# Tuning a minibinder against CheD, swap by swap

The target is a Bacillota protein annotated as a probable chemoreceptor glutamine deamidase, CheD. The site is made mostly of loops, with some helical residues and a little strand, and the 85-residue minibinder meets it chiefly through two helices.

Target sequence: MSQSIVIGISDYRFAKAPEVLVTYALGSCVGVCLYDKVTKVGGLSHIMLPDSTNFSNKDINRKKFADTAIVDLVQDMKKLGVGNNRLVAKIAGGAQMFEVQAGSKLGAIGERNIICVKQVLSQLRIPIIAEDTGLNFGRTQYFDLATGIMKIQSLNRRIEEF

Starting binder: QNLSEEEYKKFFAEMKKKFKKLVKKLGKNPTDEEIEQILNNAIDELYLLRELLRDGDDDDDDDITDEEFEEDIDEFAQFVRELAQ

A model of the two together, with the target as the first chain:
Amino acid sequence: MSQSIVIGISDYRFAKAPEVLVTYALGSCVGVCLYDKVTKVGGLSHIMLPDSTNFSNKDINRKKFADTAIVDLVQDMKKLGVGNNRLVAKIAGGAQMFEVQAGSKLGAIGERNIICVKQVLSQLRIPIIAEDTGLNFGRTQYFDLATGIMKIQSLNRRIEEF
Amino acid sequence: QNLSEEEYKKFFAEMKKKFKKLVKKLGKNPTDEEIEQILNNAIDELYLLRELLRDGDDDDDDDITDEEFEEDIDEFAQFVRELAQ
């Protein structure tokens, strides 16, 4: 396809079929696809950091954190008629992009993002039906709202479908 | 969740090493799409580093300016493009 809706870091978008959502830069970040197959409404959230509760700043971008962005995305998707009990999730990313060292602040961010995303989705009772997370490589995540298929492309690898 | 400026510079250097290896794995004449994918991943990790530096418990003197960060972005992008040639 020649045109897609691109989601940047610390942002999310939602739309209806036949749009395709894409985010290009999943290293330590986690991309969360949400989908209602009845309405064919979906969203993609590009999570940078696990949770907002440890931040004391005044300029919290709620789209940056798993604990706020996913909740907000679900609320926004309701504007397009999604059913609360029909949403499913497909997630990708959360790679370890830096070598883990004792006391390293960055080494576990990918893993922490994955853990927090899963916790939030569990609290919202949204089942995760596909996952391509962890490991040590970057990913591009495509989400086709006509089909509900998540495609993951890594460097030097074929596109894998989920 | 916070980085000192010294840690930021260390991880910036580690990131260059990691992405140099990724570009070499592409072989000769990588496609524009492959290079764009590498650049997008690198830029994402740079924003993560920037965000963690802003949340540091040191004072404002341990932060880099927005201008300095944009220079780091530009430096990294140039580094990747030169490797791809």
């Amino acid at each position: 396809m020649s045109q897609s809706i691109v989601i940047g870091i610390s942002d999310y978008r939602f739309a209806k079929a036949p749009e395709v959502l894409v985010t290009y830069a999943l290293g330590s970040c986690v991309g969360v696809c949400l989908y209602d197959k009845v309405t064919k409404v979906g969203g993609l959230s590009h999570i940078m950091l696990p949770d907002s509760t440890n931040f004391s700043n005044k300029d919290i971008n709620r789209k940056k954190f798993a604990d706020t962005a996913i909740v907000d995305l679900v609320q926004d998707m309701k504007k397009l008629g999604v059913g609360n009990n029909r949403l499913v999730a497909k997630i990708a990313g959360g790679a370890q992009m830096f070598e883990v060292q004792a006391g390293s602040k960055l080494g576990a961010i990918g893993e922490r993002n994955i853990i927090c995303v899963k916790q939030v989705l569990s609290q919202l009772r949204i089942p995760i039906i596909a996952e391509d997370t962890g490991l040590n490589f970057g990913r591009t995540q495509y989400f086709d709202l006509a089909t509900g298929i998540m495609k993951i492309q890594s460097l030097n690898r074929r596109i894998e479908e989920f | 969740q916070n980085l000192s400026e010294e840690e930021y510079k260390k991880f910036f250097a580690e990131m260059k090493k990691k992405f140099k290896k990724l570009v070499k794995k592409l072989g000769k004449n990588p496609t524009d799409e492959e290079i764009e994918q590498i650049l997008n991943n690198a830029i994402d990790e740079l924003y993560l580093l920037r965000e963690l530096l802003r949340d540091g418990d040191d004072d404002d003197d341990d932060d880099i300016t927005d201008e300095e960060f944009e220079e780091d972005i530009d430096e990294f992008a140039q580094f990747v493009r030169e490797l791809a040639q």

Structures and outcomes alike are computed rather than measured, so each verdict on binding is a prediction from a modeled interface. Every candidate is built on, and compared with, the best design so far, called the parent.

## 1. Q1M + N41L

Predicted affinity increases, and this candidate becomes the parent. In the binder's N-terminal loop, Q1 only grazes the target, whereas M1 rests against CheD's K105 and L106. On helix 2, the loosely engaged N41 gives way to a leucine seated against CheD's A25, M97 and G138. Both swaps put hydrophobic side chains beside nonpolar surface, a plausible benefit, but their shares can't be separated.

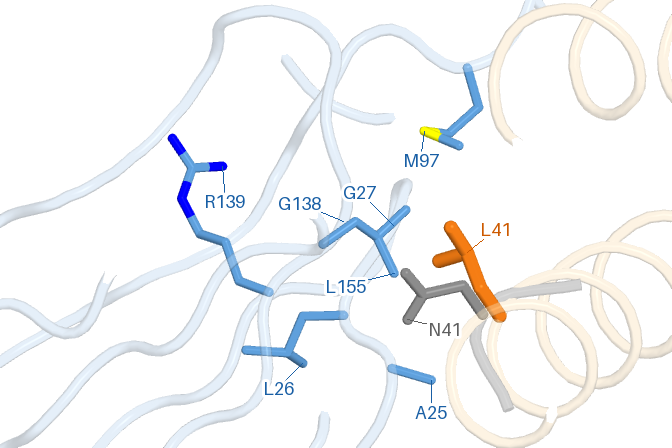
N41L near CheD's A25, M97 and G138, with the old side chain gray, the new one orange and target residues blue. In every panel, a dashed line is a polar contact in that particular model; the description keeps to bonds found in a majority of the models.

## 2. M1E + L41S + D55V

Together these are expected to hurt, so the parent stays. E1 trades methionine's packing for a salt bridge to CheD's R112. S41 is too short to keep leucine's contacts and merely skims CheD's G138, while V55, on helix 2, gives up aspartate's contact with CheD's F55. Lost packing may outweigh the new charge pair, though no single swap can be blamed.

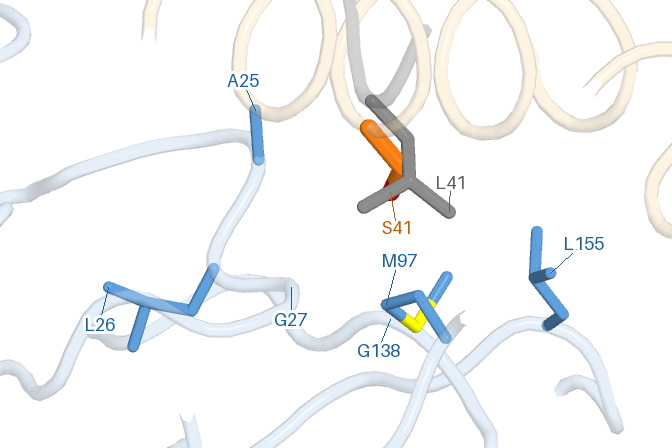
L41S beside CheD's A25, M97 and G138.

## 3. E14G

This helix 1 swap is predicted to be helpful and carries forward. E14 lies against CheD's F98 and E99 and hydrogen-bonds to the latter's backbone, while glycine makes no lasting contact. Elsewhere, binder F19 reaches CheD's M97 and binder L52 reaches CheD's L49. Perhaps removing an acid next to E99 relieves repulsion and lets the binder settle better.

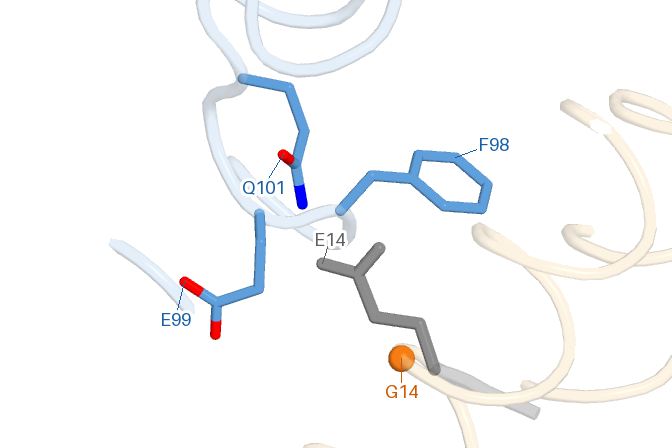
E14G near CheD's F98, E99 and Q101.

## 4. E34A

Predicted affinity is essentially unchanged, and the parent is kept. On helix 2, E34 only brushes CheD's N156, and alanine is just as tenuous against CheD's L155. This looks like a rim position with little at stake for either side chain.

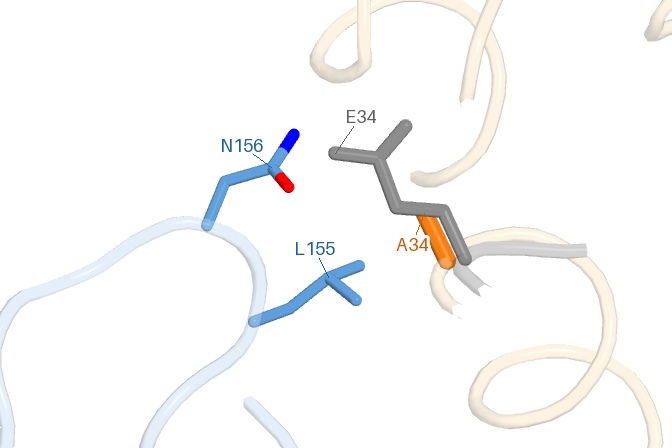
E34A near CheD's L155 and N156.

## 5. I38F

The swap is predicted to be harmful and is dropped. I38 on helix 2 sits against CheD's L155, which the larger phenylalanine hardly reaches. Binder K18 gains a hydrogen bond to the backbone of CheD's M97, but binder F19 and L49 lose hold of CheD's M97 and F98, respectively. The ring probably fits poorly and disturbs packing further along.

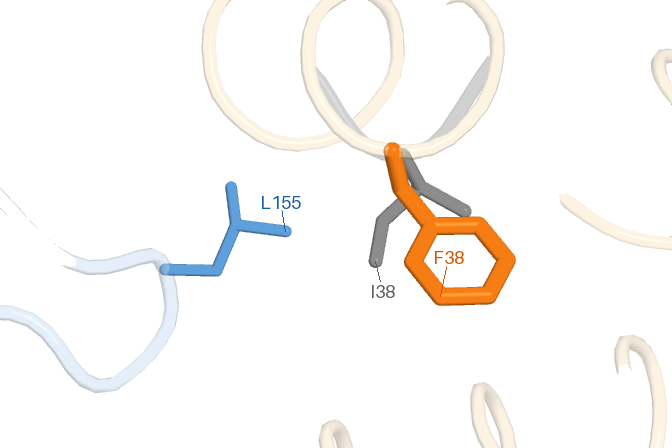
I38F beside CheD's L155.

## 6. L3F

Predicted affinity decreases, leaving the parent in place. Leucine and phenylalanine both reach CheD's L106 from the N-terminal loop, but binder M1 loses its contact with CheD's I109. The ring may displace the terminus without offering a new partner in return.

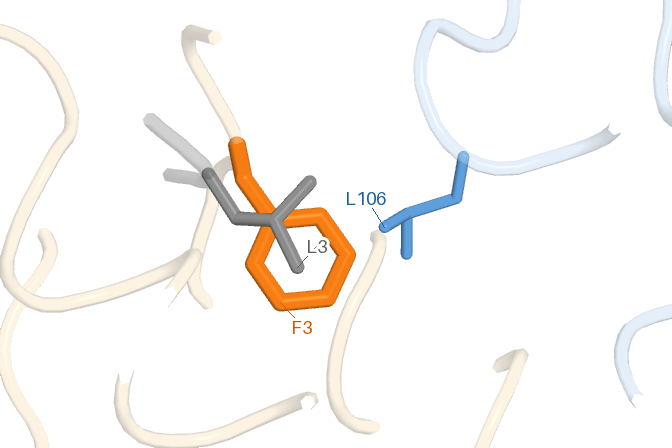
L3F beside CheD's L106.

## 7. L41I

This is expected to hurt badly, and leucine stays. Isoleucine keeps the contacts with CheD's A25 and G138 but loses M97. The two side chains are isomers, so shape is the likely issue: isoleucine branches closer to the backbone and may fill this space less well. The lost contact alone doesn't clearly explain so large a drop.

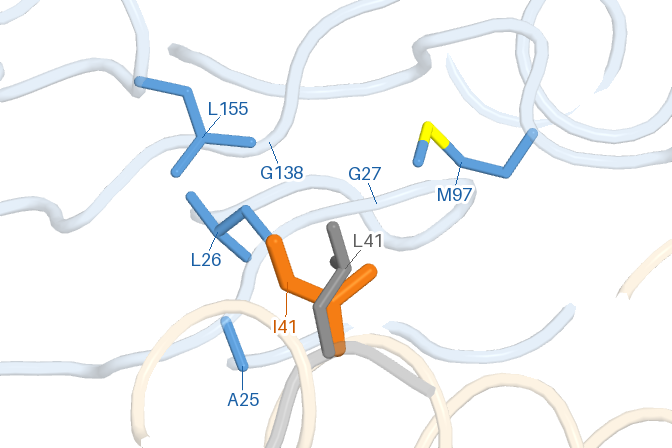
L41I among CheD's A25, M97 and G138.

## 8. M15Y + E34H + L52W

Predicted affinity falls sharply, and the candidate is discarded. In the parent, M15 on helix 1 meets CheD's F98, L52 on helix 2 meets CheD's L49 and L106, and E34 is peripheral. The new complex can't be modeled reliably, so there are no new contacts to interpret. Crowding by large rings at two packed positions is a reasonable guess, but no swap is isolated.

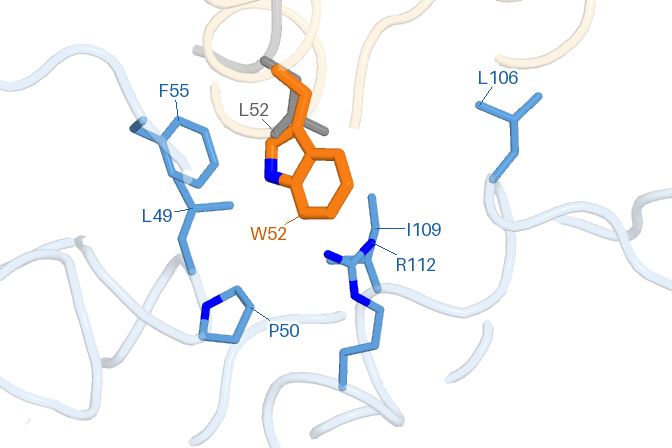
L52W near CheD's L49, F55 and L106.

## 9. L41F + D44N

The pair is predicted to be harmful, so the parent stands. F41 keeps CheD's A25 and G138 and spreads to L26, R139 and L155, but leaves M97. One helical turn along, N44 keeps aspartate's contact with CheD's I9 and adds a hydrogen bond to the backbone of CheD's A25. A wider footprint need not be a better one, though this candidate alone can't say which swap is responsible.

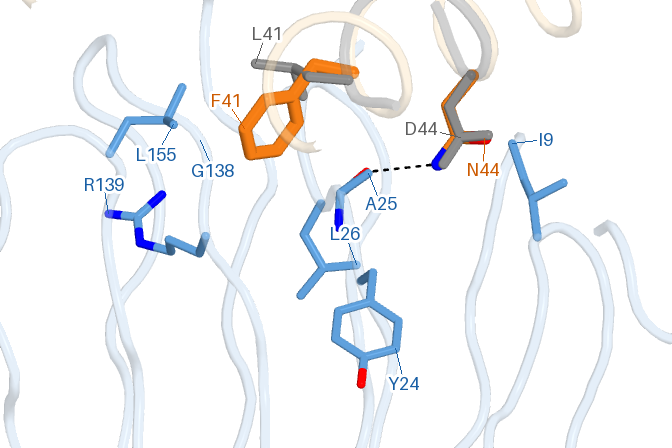
L41F + D44N near CheD's I9, A25, G138 and L155.

## 10. D44N

On its own, this swap is expected to help, and it joins the parent. N44 again touches CheD's I9 and bonds to the A25 backbone. Binder F11 also gains CheD's S104, and binder L48 and E51 gain CheD's L49. A neutral amide can donate a hydrogen bond and is easier to bury than a carboxylate, which may explain the gain.

This also points to L41F as the liability in candidate 9. Serine, isoleucine and phenylalanine at binder position 41 all lack leucine's contact with CheD's M97.

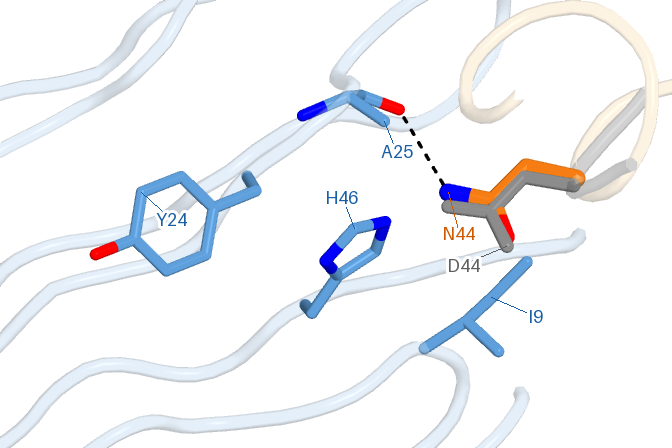
D44N near CheD's I9, A25 and H46.

## 11. L52I

Predicted affinity decreases, and the swap is not kept. Isoleucine retains leucine's contacts with CheD's L49 and L106 and even adds I109. However, binder L48 and E51 both come away from CheD's L49. The altered branching may nudge this stretch of helix 2 out of its best fit.

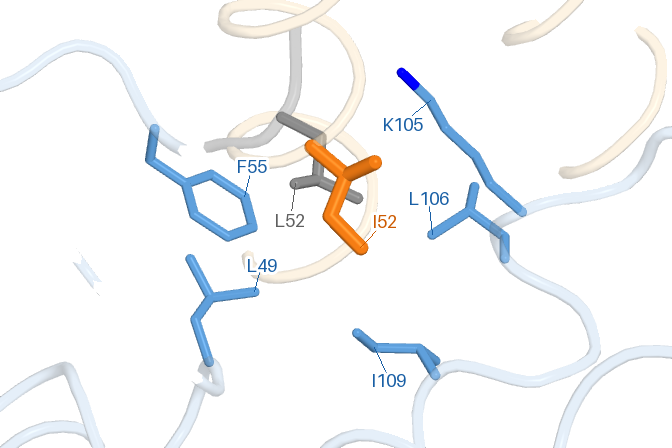
L52I among CheD's L49, L106 and I109.

## 12. L22R

This is predicted to be harmless but no real gain, so the parent remains. L22 on helix 1 makes only glancing contact with CheD's M97 and N136. Arginine lies along M97 and hydrogen-bonds to the N136 backbone, while binder K18 shifts from CheD's M97 to E99. The new interactions may simply offset the one given up.

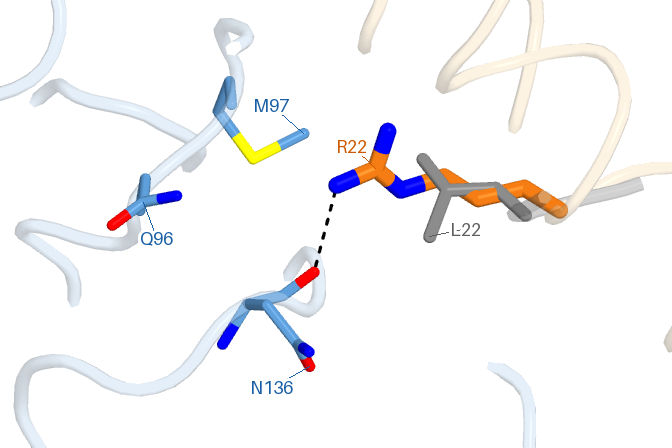
L22R near CheD's Q96, M97 and N136.

## 13. K18S + Y47L + E51S

Predicted affinity increases, making this the new parent. On helix 1, S18 keeps lysine's contact with CheD's M97 and adds hydrogen bonds to the M97 and E99 backbone. Nearby, binder G14 forms a backbone-to-backbone bond with CheD's E99, binder K21 makes a salt bridge to that residue, and binder L22 meets CheD's F137.

On helix 2, position 47 stays marginal as either tyrosine or leucine. S51 replaces glutamate's salt bridge to CheD's K64 with a hydrogen bond and gives up contact with CheD's M48 and L49. A closer fit of helix 1 is a tempting explanation, but the credit belongs to the trio.

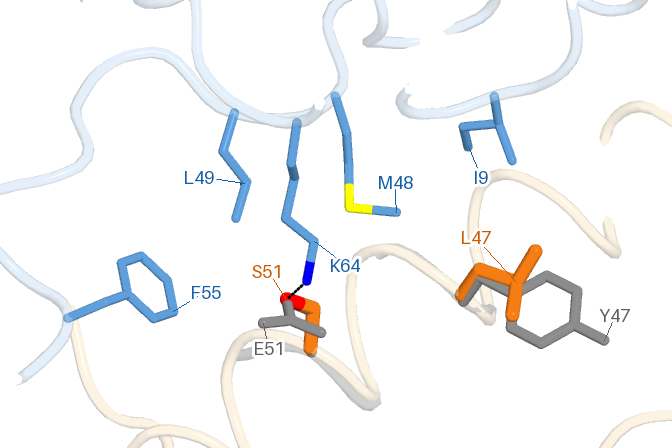
E51S and Y47L near CheD's I9, M48, L49 and K64.

## 14. M15A

Trimming this side chain is expected to hurt, so methionine stays. Alanine still touches CheD's F98, but binder F11 loses that ring, binder M1 loses CheD's L106, and binder G14 loses its backbone bond to CheD's E99. Methionine's length seems to support the surrounding interface.

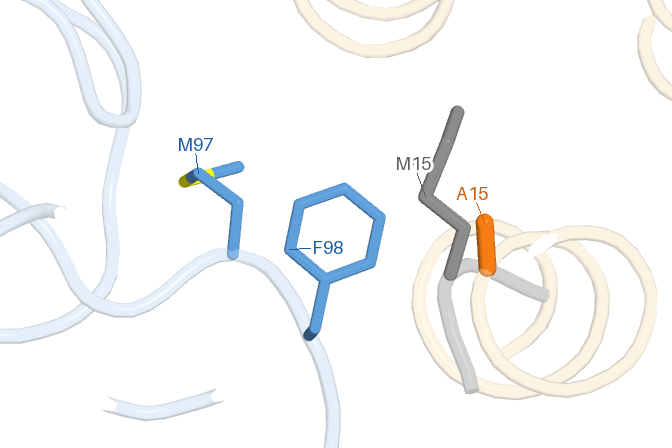
M15A near CheD's M97 and F98.

## 15. D55L

Predicted affinity holds about level, and the parent is retained. Binder D55 sits loosely beside CheD's N54 and F55, while leucine makes firmer contact with that phenylalanine. The contacts don't explain why this brings no gain.

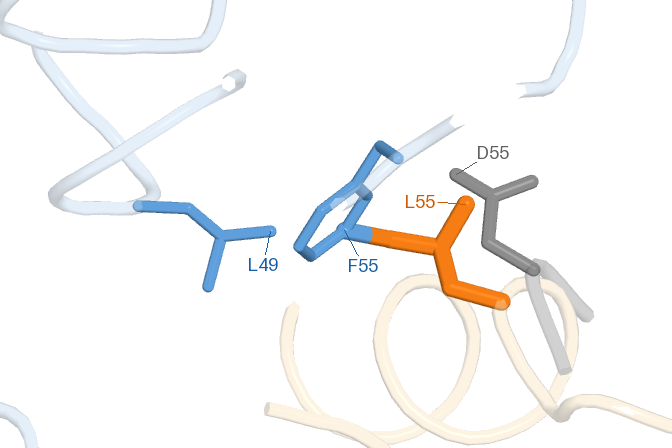
D55L near CheD's L49 and F55.

## The resulting design

Candidate 13 is the best overall, carrying Q1M + E14G + K18S + N41L + D44N + Y47L + E51S. Its interface is confidently modeled, and its predicted affinity is far above that of the start.

Final binder: MNLSEEEYKKFFAGMKKSFKKLVKKLGKNPTDEEIEQILNLAINELLLLRSLLRDGDDDDDDDITDEEFEEDIDEFAQFVRELAQ

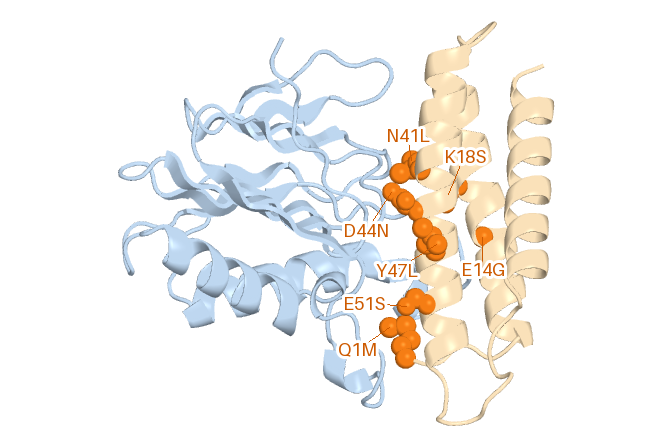
The final complex, with CheD pale blue, the binder pale orange and side chains that differ from the start as orange spheres.

## What CheD wants from a binder

The predictions favor well-fitted hydrophobic side chains. The clearest case is leucine at binder position 41, against CheD's A25, M97 and G138. They also favor binder M15 against CheD's F98, I38 against its L155, and L3 and L52 around its L106. Binder F11, F19, L48 and L49 add to this packing in the model, though none is varied.

For polar contacts, the predictions favor neutral N44, bonded to CheD's A25 backbone, and G14, whose backbone pairs with CheD's E99. Binder S18 and S51 are supported only as part of a group, and the unvaried binder E45 hydrogen-bonds to CheD's S28. Binder positions 22, 34 and 55 tolerate the single swaps tried.

What the predictions argue against is phenylalanine at binder positions 3, 38 or 41, isoleucine at 41 or 52, alanine at 15, and the original acids at 14 and 44. An extra contact is worth having only if the packing around it survives.